The starting design is a helical minibinder of 93 residues, modelled against a cyclic-phosphate processing receiver domain-containing protein from Coprobacillaceae. No experiment lies behind this account: the structures and all effects on binding are computed predictions.

Target sequence: YYVCLGAAGGKEWKVNMKLFVDDVRDPVGEGFTVVRQYKQAVLLLDLLEFDFISLDYDIQDGYTGLDILKYMSDNNKYPKSQLNIHSTHSIGSVAMYKYAKEHFPHNIRITQNTIR

Starting design: MSKSAIEKLAEKLLKYLELFIEFAKEAAKNGDKTTLIALRRVFKMLARMVRRLAKEDPDVSEEVIKRAKQLEAEMDKIMKEFAKMQKKKKKSQ

Here is the predicted structure of the unmutated complex.
């Protein structure tokens, strides 16, 4: 429990947290925590619980959104409600969707909405 | 004499605060306001946690409290310098 801050930090930071990972773009919606790098994303996943996570395929620092999905399944760090894949990269986005469908708990909604 | 679980947690949070300072400096250098604001928000949450632990638990050393305050001042400095650079950029446009 020493890694999860939600229970110890109070209610402010666990309520409807949204994560957006994209090497250059910003989300159109509000309320997102935005990061550009794999190392930033995995640190946030270790520290916080997110309701909604939206991933691009191309990430800075030489990683991809598929690498983030593998981290999530390897470490049981899932969004509470929904994973979205907002990438327009045809091969990468298909690989990410397929991976998430195969490895994520069935109660998590997986979408491919390219609107950020 | 032995460190409590609370002191160990506080020290771990300090290491995270230091990492967020490094990330914030990088985002500021790159002119990435969106990421900088997000990193600062999480930084403030972690810093608040350290202060809460220190207030409620005597096992948290004064050295941890002092370091957290130094890191908070460092983040404030990063934000002030970023705001100045953004103002200069708008004027030169």
């Amino acid at each position: 429990y020493y890694v999860c801050l939600g229970a110890a930090g109070g209610k402010e930071w666990k309520v409807n947290m949204k994560l957006f990972v994209d090497d250059v773009r910003d989300p159109v919606g509000e309320g997102f925590t935005v990061v550009r790098q794999y190392k930033q994303a995995v640190l946030l996943l270790d520290l916080l619980e997110f309701d909604f996570i939206s991933l691009d395929y191309d990430i800075q620092d030489g990683y991809t959104g598929l690498d983030i999905l593998k981290y999530m399944s390897d470490n049981n760090k899932y969004p509470k409600s929904q994973l979205n894949i907002h990438s327009t990269h045809s091969i990468g986005s298909v690989a990410m969707y397929k991976y998430a469908k195969e490895h994520f708990p069935h109660n998590i909604r997986i979408t491919q909405n390219t609107i950020r | 004499m032995s460190k409590s679980a609370i002191e160990k947690l506080a020290e771990k949070l300090l290491k995270y605060l230091e990492l967020f300072i490094e990330f914030a400096k990088e985002a500021a250098k790159n002119g990435d306001k969106t990421t900088l604001i997000a990193l600062r928000r999480v930084f403030k949450m972690l810093a608040r946690m350290v202060r809460r632990l220190a207030k409620e638990d005597p096992d948290v050393s004064e050295e941890v409290i002092k370091r957290a305050k130094q890191l908070e001042a460092e983040m404030d400095k990063i934000m002030k310098e970023f705001a100045k650079m953004q103002k200069k950029k708008k004027k030169s446009q």

The binder's first helix lays Tyr16, Leu19, Phe20 and Phe23 along a target helix bearing Leu43, Leu44 and Leu47, while binder Glu26 hydrogen-bonds to target Gln37. In the following loop, Asp32 forms a salt bridge with target Arg36. The second helix runs past the target's Thr33–Val35 strand, sets Val42 against target Leu44 and Leu48, and reaches the target's N-terminal stretch.

With D32S, the design is far less likely to bind, by the model, and has no reliable pose. A short, neutral serine cannot replace the salt bridge to target Arg36, which suggests that this charge pair helps locate the binder.

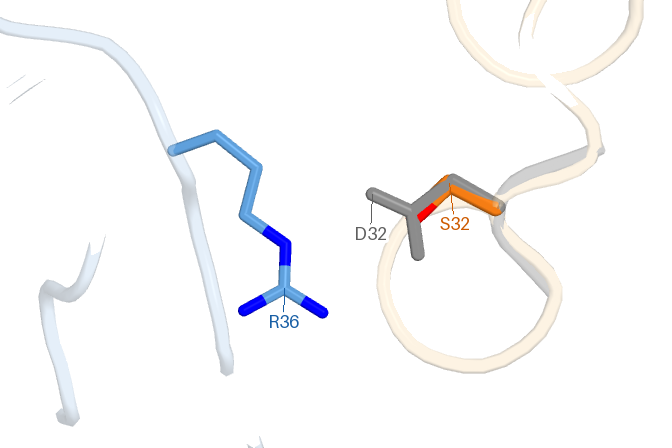
D32S overlaid on the earlier pose near target Arg36, with the old side chain gray, the new one orange and target residues blue. Each close-up shows one of several predicted models, with close polar atoms joined by dashes; the discussion ignores those that don't recur across predictions.

F20L leaves predicted affinity essentially unchanged. Phenylalanine reaches target Leu43, Leu44 and Leu47, whereas leucine keeps only Leu43, so the ring's extra reach seems dispensable. The starting sequence remains the working design.

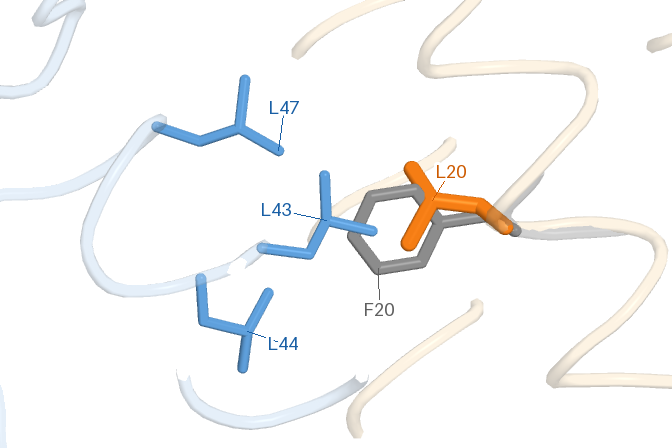
F20L with target Leu43, Leu44 and Leu47.

Y16F is expected to reduce affinity and is dropped. Both rings rest against target Leu43 and Leu47, so the contacts do not explain the loss. The chemical difference is the polar hydroxyl at tyrosine's tip.

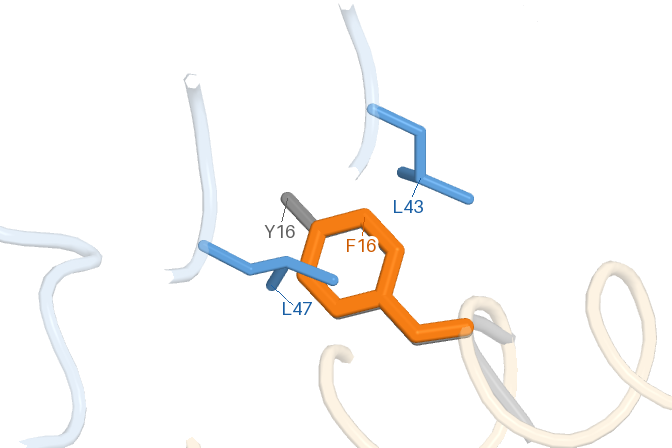
Y16F beside target Leu43 and Leu47.

The modelled interface deteriorates sharply with Y16W/R41T, leaving no dependable placement. Tryptophan may be too bulky against target Leu43 and Leu47, but Arg41, which grazed target Thr33, changes too, and the effects cannot be separated.

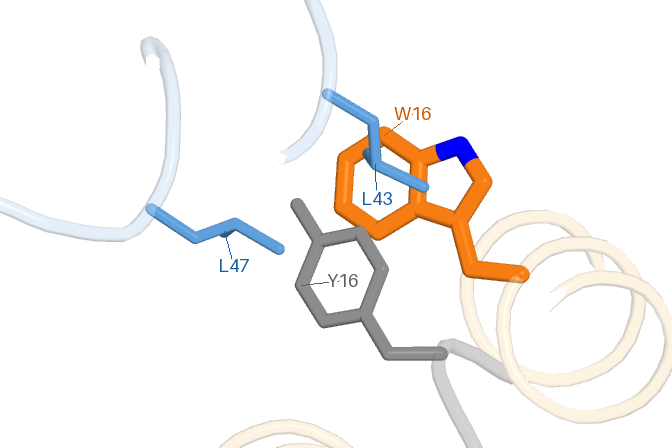
Y16W with target Leu43 and Leu47.

L13I/Y16M/T34Y is also much less likely to bind, by the model, which finds no convincing pose. Leu13 only brushed target Leu5, but Tyr16 sat on the leucine patch, and Thr34 hydrogen-bonded to target Asp26 and lay against Val34. A large ring might crowd that spot, though any of the substitutions could contribute.

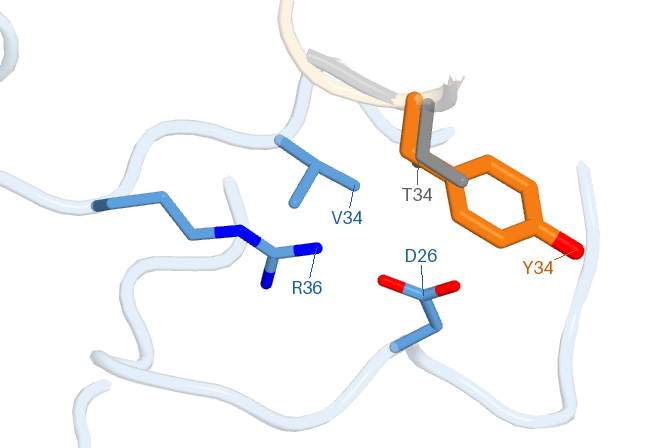
T34Y overlaid on the earlier pose, with target Asp26, Val34 and Arg36.

K12E/Y16F/F23E/T34F is expected to reduce affinity greatly, and the pose becomes uncertain. It reverses a charge near target Val3, repeats the unfavorable Y16F and again puts a ring at 34. It also replaces Phe23, which covered target Lys39, Gln40 and Leu43, with a carboxylate. No single cause can be picked out.

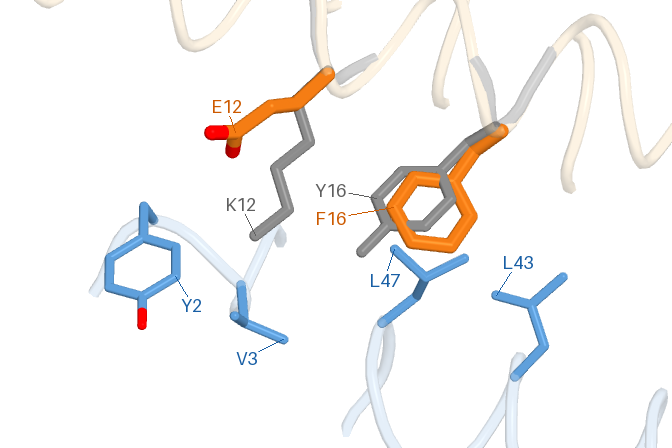
Y16F and K12E overlaid on the earlier pose, with target Tyr2, Val3, Leu43 and Leu47.

D32K makes the modelled interface deteriorate severely, with no trustworthy pose remaining. Lysine would bring a positive charge toward target Arg36. Since neutral serine also fares badly, the simplest inference is that losing the acid is damaging in itself.

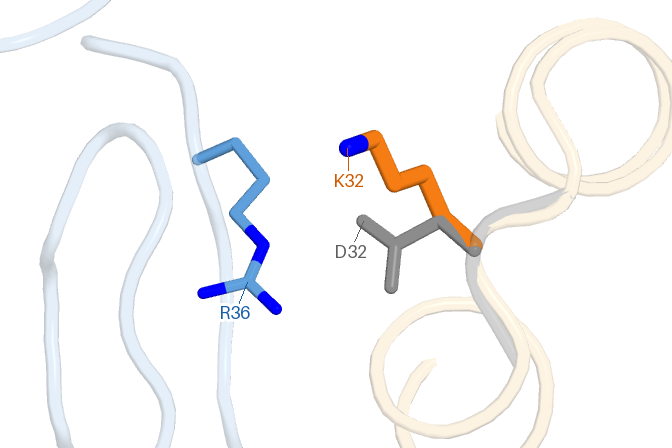
D32K overlaid on the earlier pose near target Arg36.

For F23L/E26K, predicted binding falls steeply and the model cannot settle on a placement. Leucine offers less surface to target Lys39, Gln40 and Leu43, while lysine replaces the hydrogen-bond partner of Gln37 and might be repelled by Lys39. Either could be responsible.

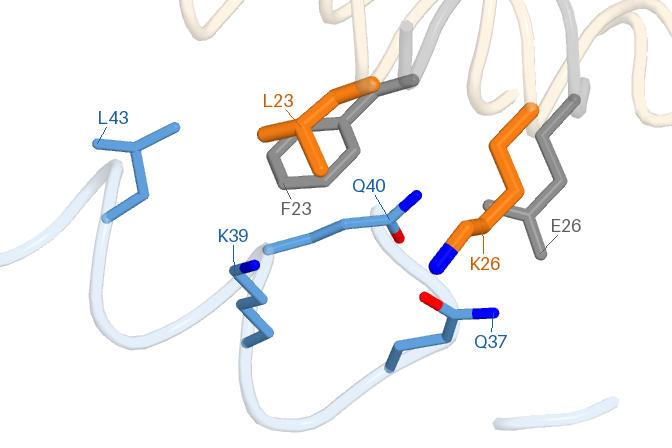
F23L and E26K with target Gln37, Lys39, Gln40 and Leu43.

T34L is expected to enhance affinity and becomes the working design. Leucine gives up the hydrogen bond to target Asp26 but still lies against Asp26 and Val34. A somewhat larger aliphatic surface is apparently worth more here than that bond.

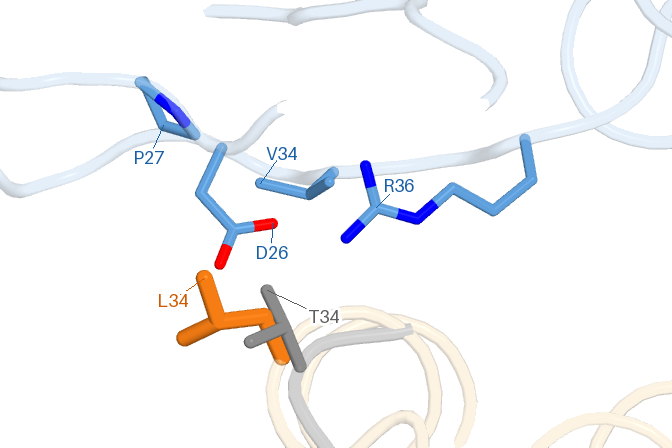
T34L among target Asp26, Pro27, Val34 and Arg36.

Adding Y16K makes the design more likely to bind, by the model, and it is kept. Lysine contacts target Leu43 and Leu47, as tyrosine did. Its methylenes can cover leucines while its amine stays hydrated, and target Asp46 is nearby. A greasy stem with a polar tip would also account for phenylalanine doing worse than tyrosine, although that remains an inference.

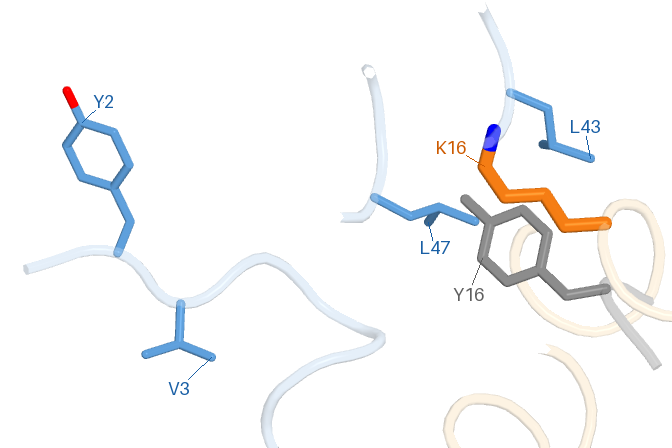
Y16K with target Tyr2, Val3, Leu43 and Leu47.

With I21V/T35V the modelled interface improves, and both are carried forward. Residue 21 has no lasting target contact in either form. Thr35 hydrogen-bonded to target Arg36 and the backbone of Val34, whereas the similarly shaped valine nestles against target Val34, Val35 and Arg36. This looks like another useful exchange of polar bonds for packing, though it is not tested alone. Meanwhile binder Asp32 comes close to the like-charged target Asp26, and Met49 loses target Ala8.

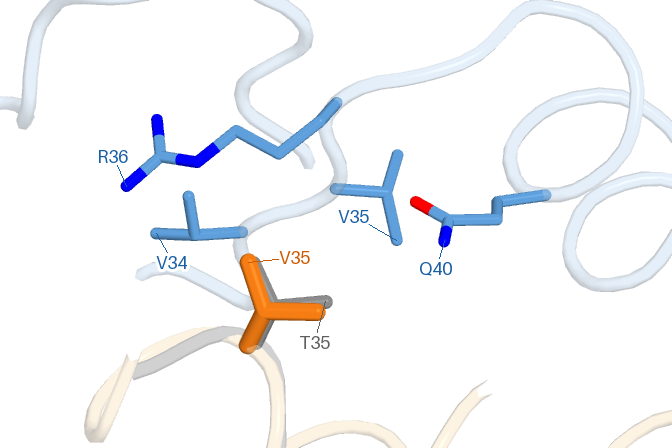
T35V with target Val34, Val35, Arg36 and Gln40.

I37L/A38G/M49R is predicted to enhance affinity further and joins the working design. The contacts offer no explanation, since they mostly shrink. Residue 37 stays off the target, Gly38 gives up alanine's packing on Thr33, and Arg49 merely skims Tyr2 where methionine lay on Val3 and Leu5. Binder Leu9 and Val35 also lose target Val3 and Val35, respectively. Hydrophobic contact with the target's N-terminus thus appears expendable.

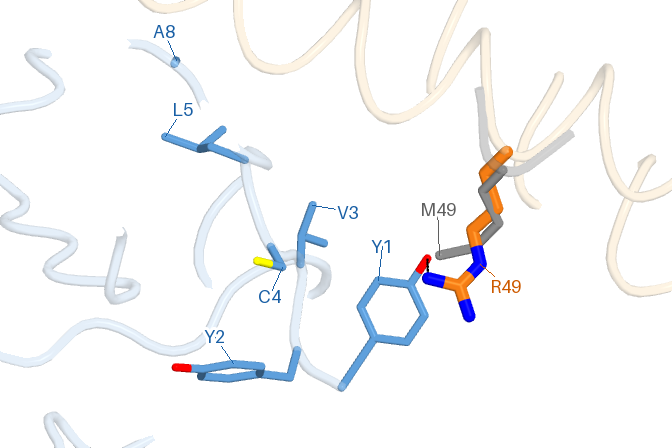
M49R near target Tyr1 through Leu5 and Ala8.

The modelled interface improves again with L19M/F20L/A24T/L46T, and all four are retained. The binder shifts, bringing Met45 onto target Leu48. Met19 keeps target Leu43, Leu20 holds Leu43 and Leu47 but lets go of Leu44, and Thr46 only grazes Leu47, where leucine had packed. Residue 24 remains off the interface. Smaller side chains may allow the helices to reseat, but the gain belongs to the set, and F20L alone was neutral earlier.

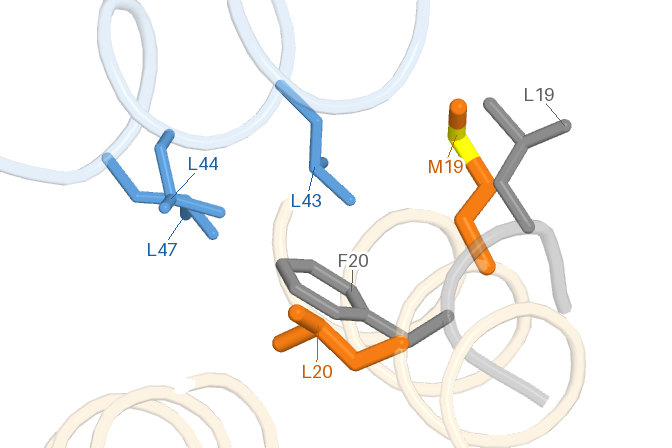
F20L and L19M against target Leu43, Leu44 and Leu47.

M19Q/G38H/M45I/R48W makes little difference to predicted binding and is not adopted. Gln19 still meets target Leu43. His38, replacing a glycine that scarcely reached Thr33, hydrogen-bonds to the backbone of target Phe32 and Val34 and lies against Thr33 and Val34. However, Ile45 nearly loses target Leu48, and Trp48 adds just a glancing touch on Tyr2. Gains and losses may cancel.

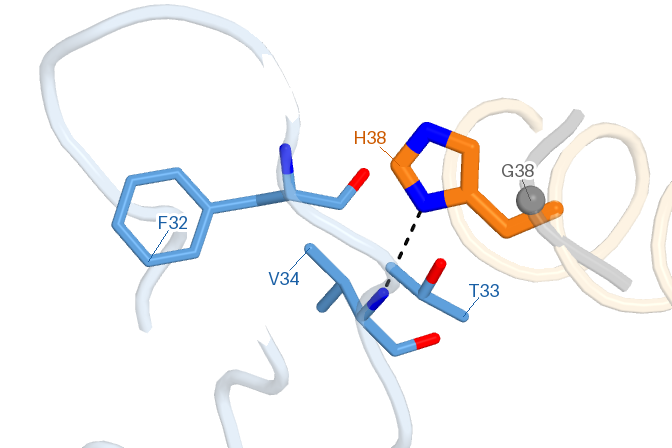
G38H beside target Phe32, Thr33 and Val34.

By the model, L34R/G38N/V42T/M45Y is far less likely to bind, and no credible pose emerges. Arginine replaces the leucine on target Asp26 and Val34, bringing positive charge near Arg36. Asparagine adds bulk by Thr33, and residues 42 and 45 become more polar against the target's leucines. The blame cannot be apportioned from this design.

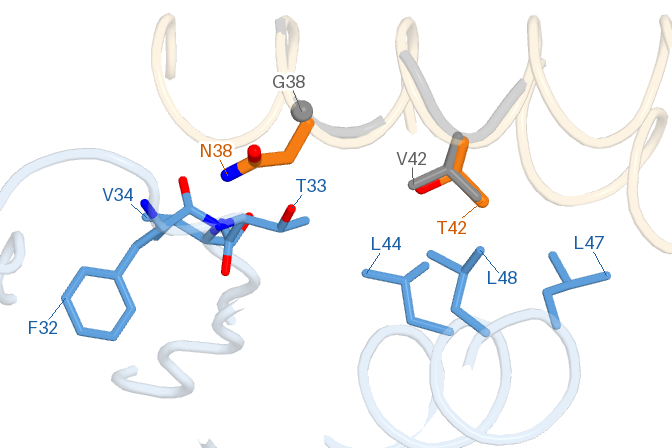
V42T and G38N overlaid on the earlier pose, with target Phe32, Thr33, Val34, Leu44, Leu47 and Leu48.

L17A/F23N/K66R leaves expected affinity about level, so the working design stands. Residues 17 and 66 make no sustained target contact. Asn23 gives up the ring's cover of target Lys39 and Leu43 but hydrogen-bonds to Gln40. Elsewhere, binder Glu26 pairs with target Lys39, Arg41 bonds to Thr33, and Lys16 leans on Asp46, perhaps compensating for the lost ring.

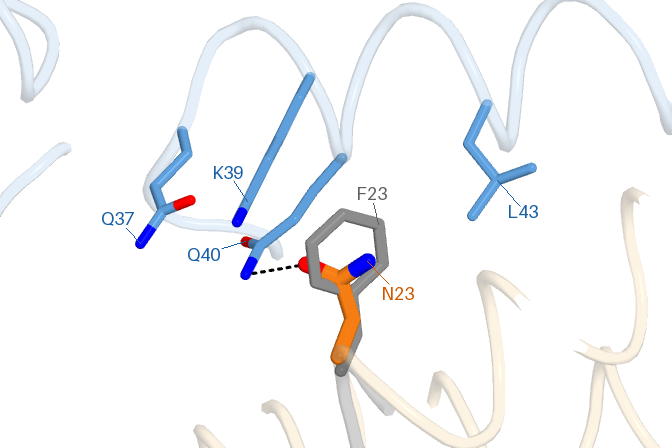
F23N with target Gln37, Lys39, Gln40 and Leu43.

V42T alone leaves the modelled interface about as good as before and is not kept. Threonine, shaped much like valine, preserves the contacts with target Leu44 and Leu48 and adds Leu47. It is therefore unlikely to be the sole reason that L34R/G38N/V42T/M45Y fared so poorly.

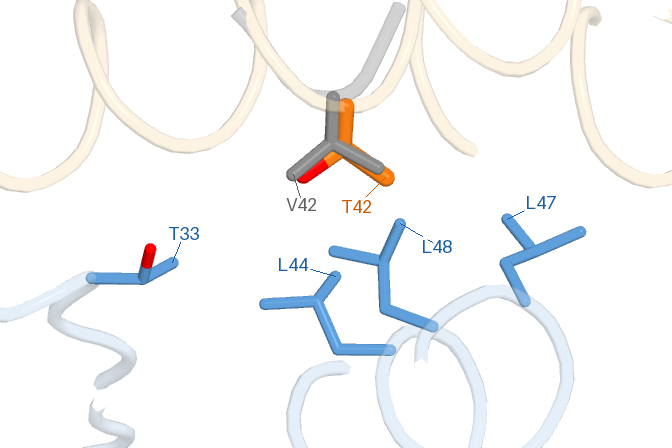
V42T with target Thr33, Leu44, Leu47 and Leu48.

The best design carries Y16K/L19M/F20L/I21V/A24T/T34L/T35V/I37L/A38G/L46T/M49R and is far more likely to bind, by the model, than the start. Its interface is predicted with confidence and includes a salt bridge from binder Lys16 to target Asp46.

Final design: MSKSAIEKLAEKLLKKLEMLVEFTKEAAKNGDKLVLLGLRRVFKMTARRVRRLAKEDPDVSEEVIKRAKQLEAEMDKIMKEFAKMQKKKKKSQ

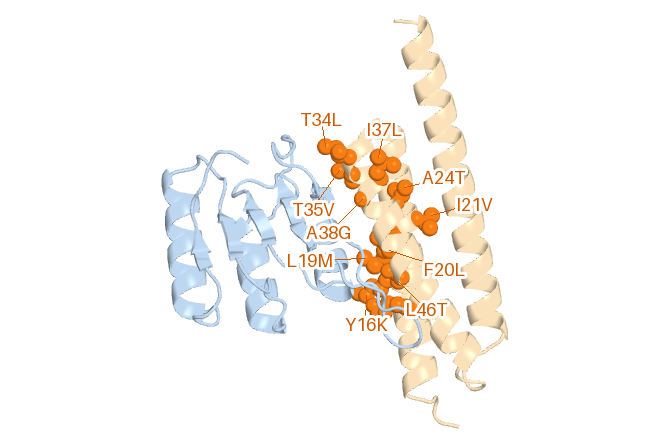
The final complex, with the target pale blue, the binder pale orange and side chains that differ from the start as orange spheres.

The predictions favor a binder that covers the target's Leu43, Leu44, Leu47 and Leu48 with moderately sized side chains: methionine at binder position 19, leucine at 20, valine or threonine at 42 and methionine at 45. Position 16 does best with lysine, which spans the leucines and reaches target Asp46. Phe23 and Glu26 serve target Gln37, Lys39 and Gln40, although a design with Asn23 holds level. Around target Val34, the model prefers aliphatic residues at 34 and, less certainly, 35, with Asp32 retained opposite target Arg36.

The clearest things to avoid are removing that acid and putting phenylalanine at 16. Rings or arginine at 34, tryptophan at 16 and lysine at 26 are suspect, but appear only in combinations. Extra contacts do not by themselves raise predicted affinity, and the target's N-terminal stretch seems to need little attention.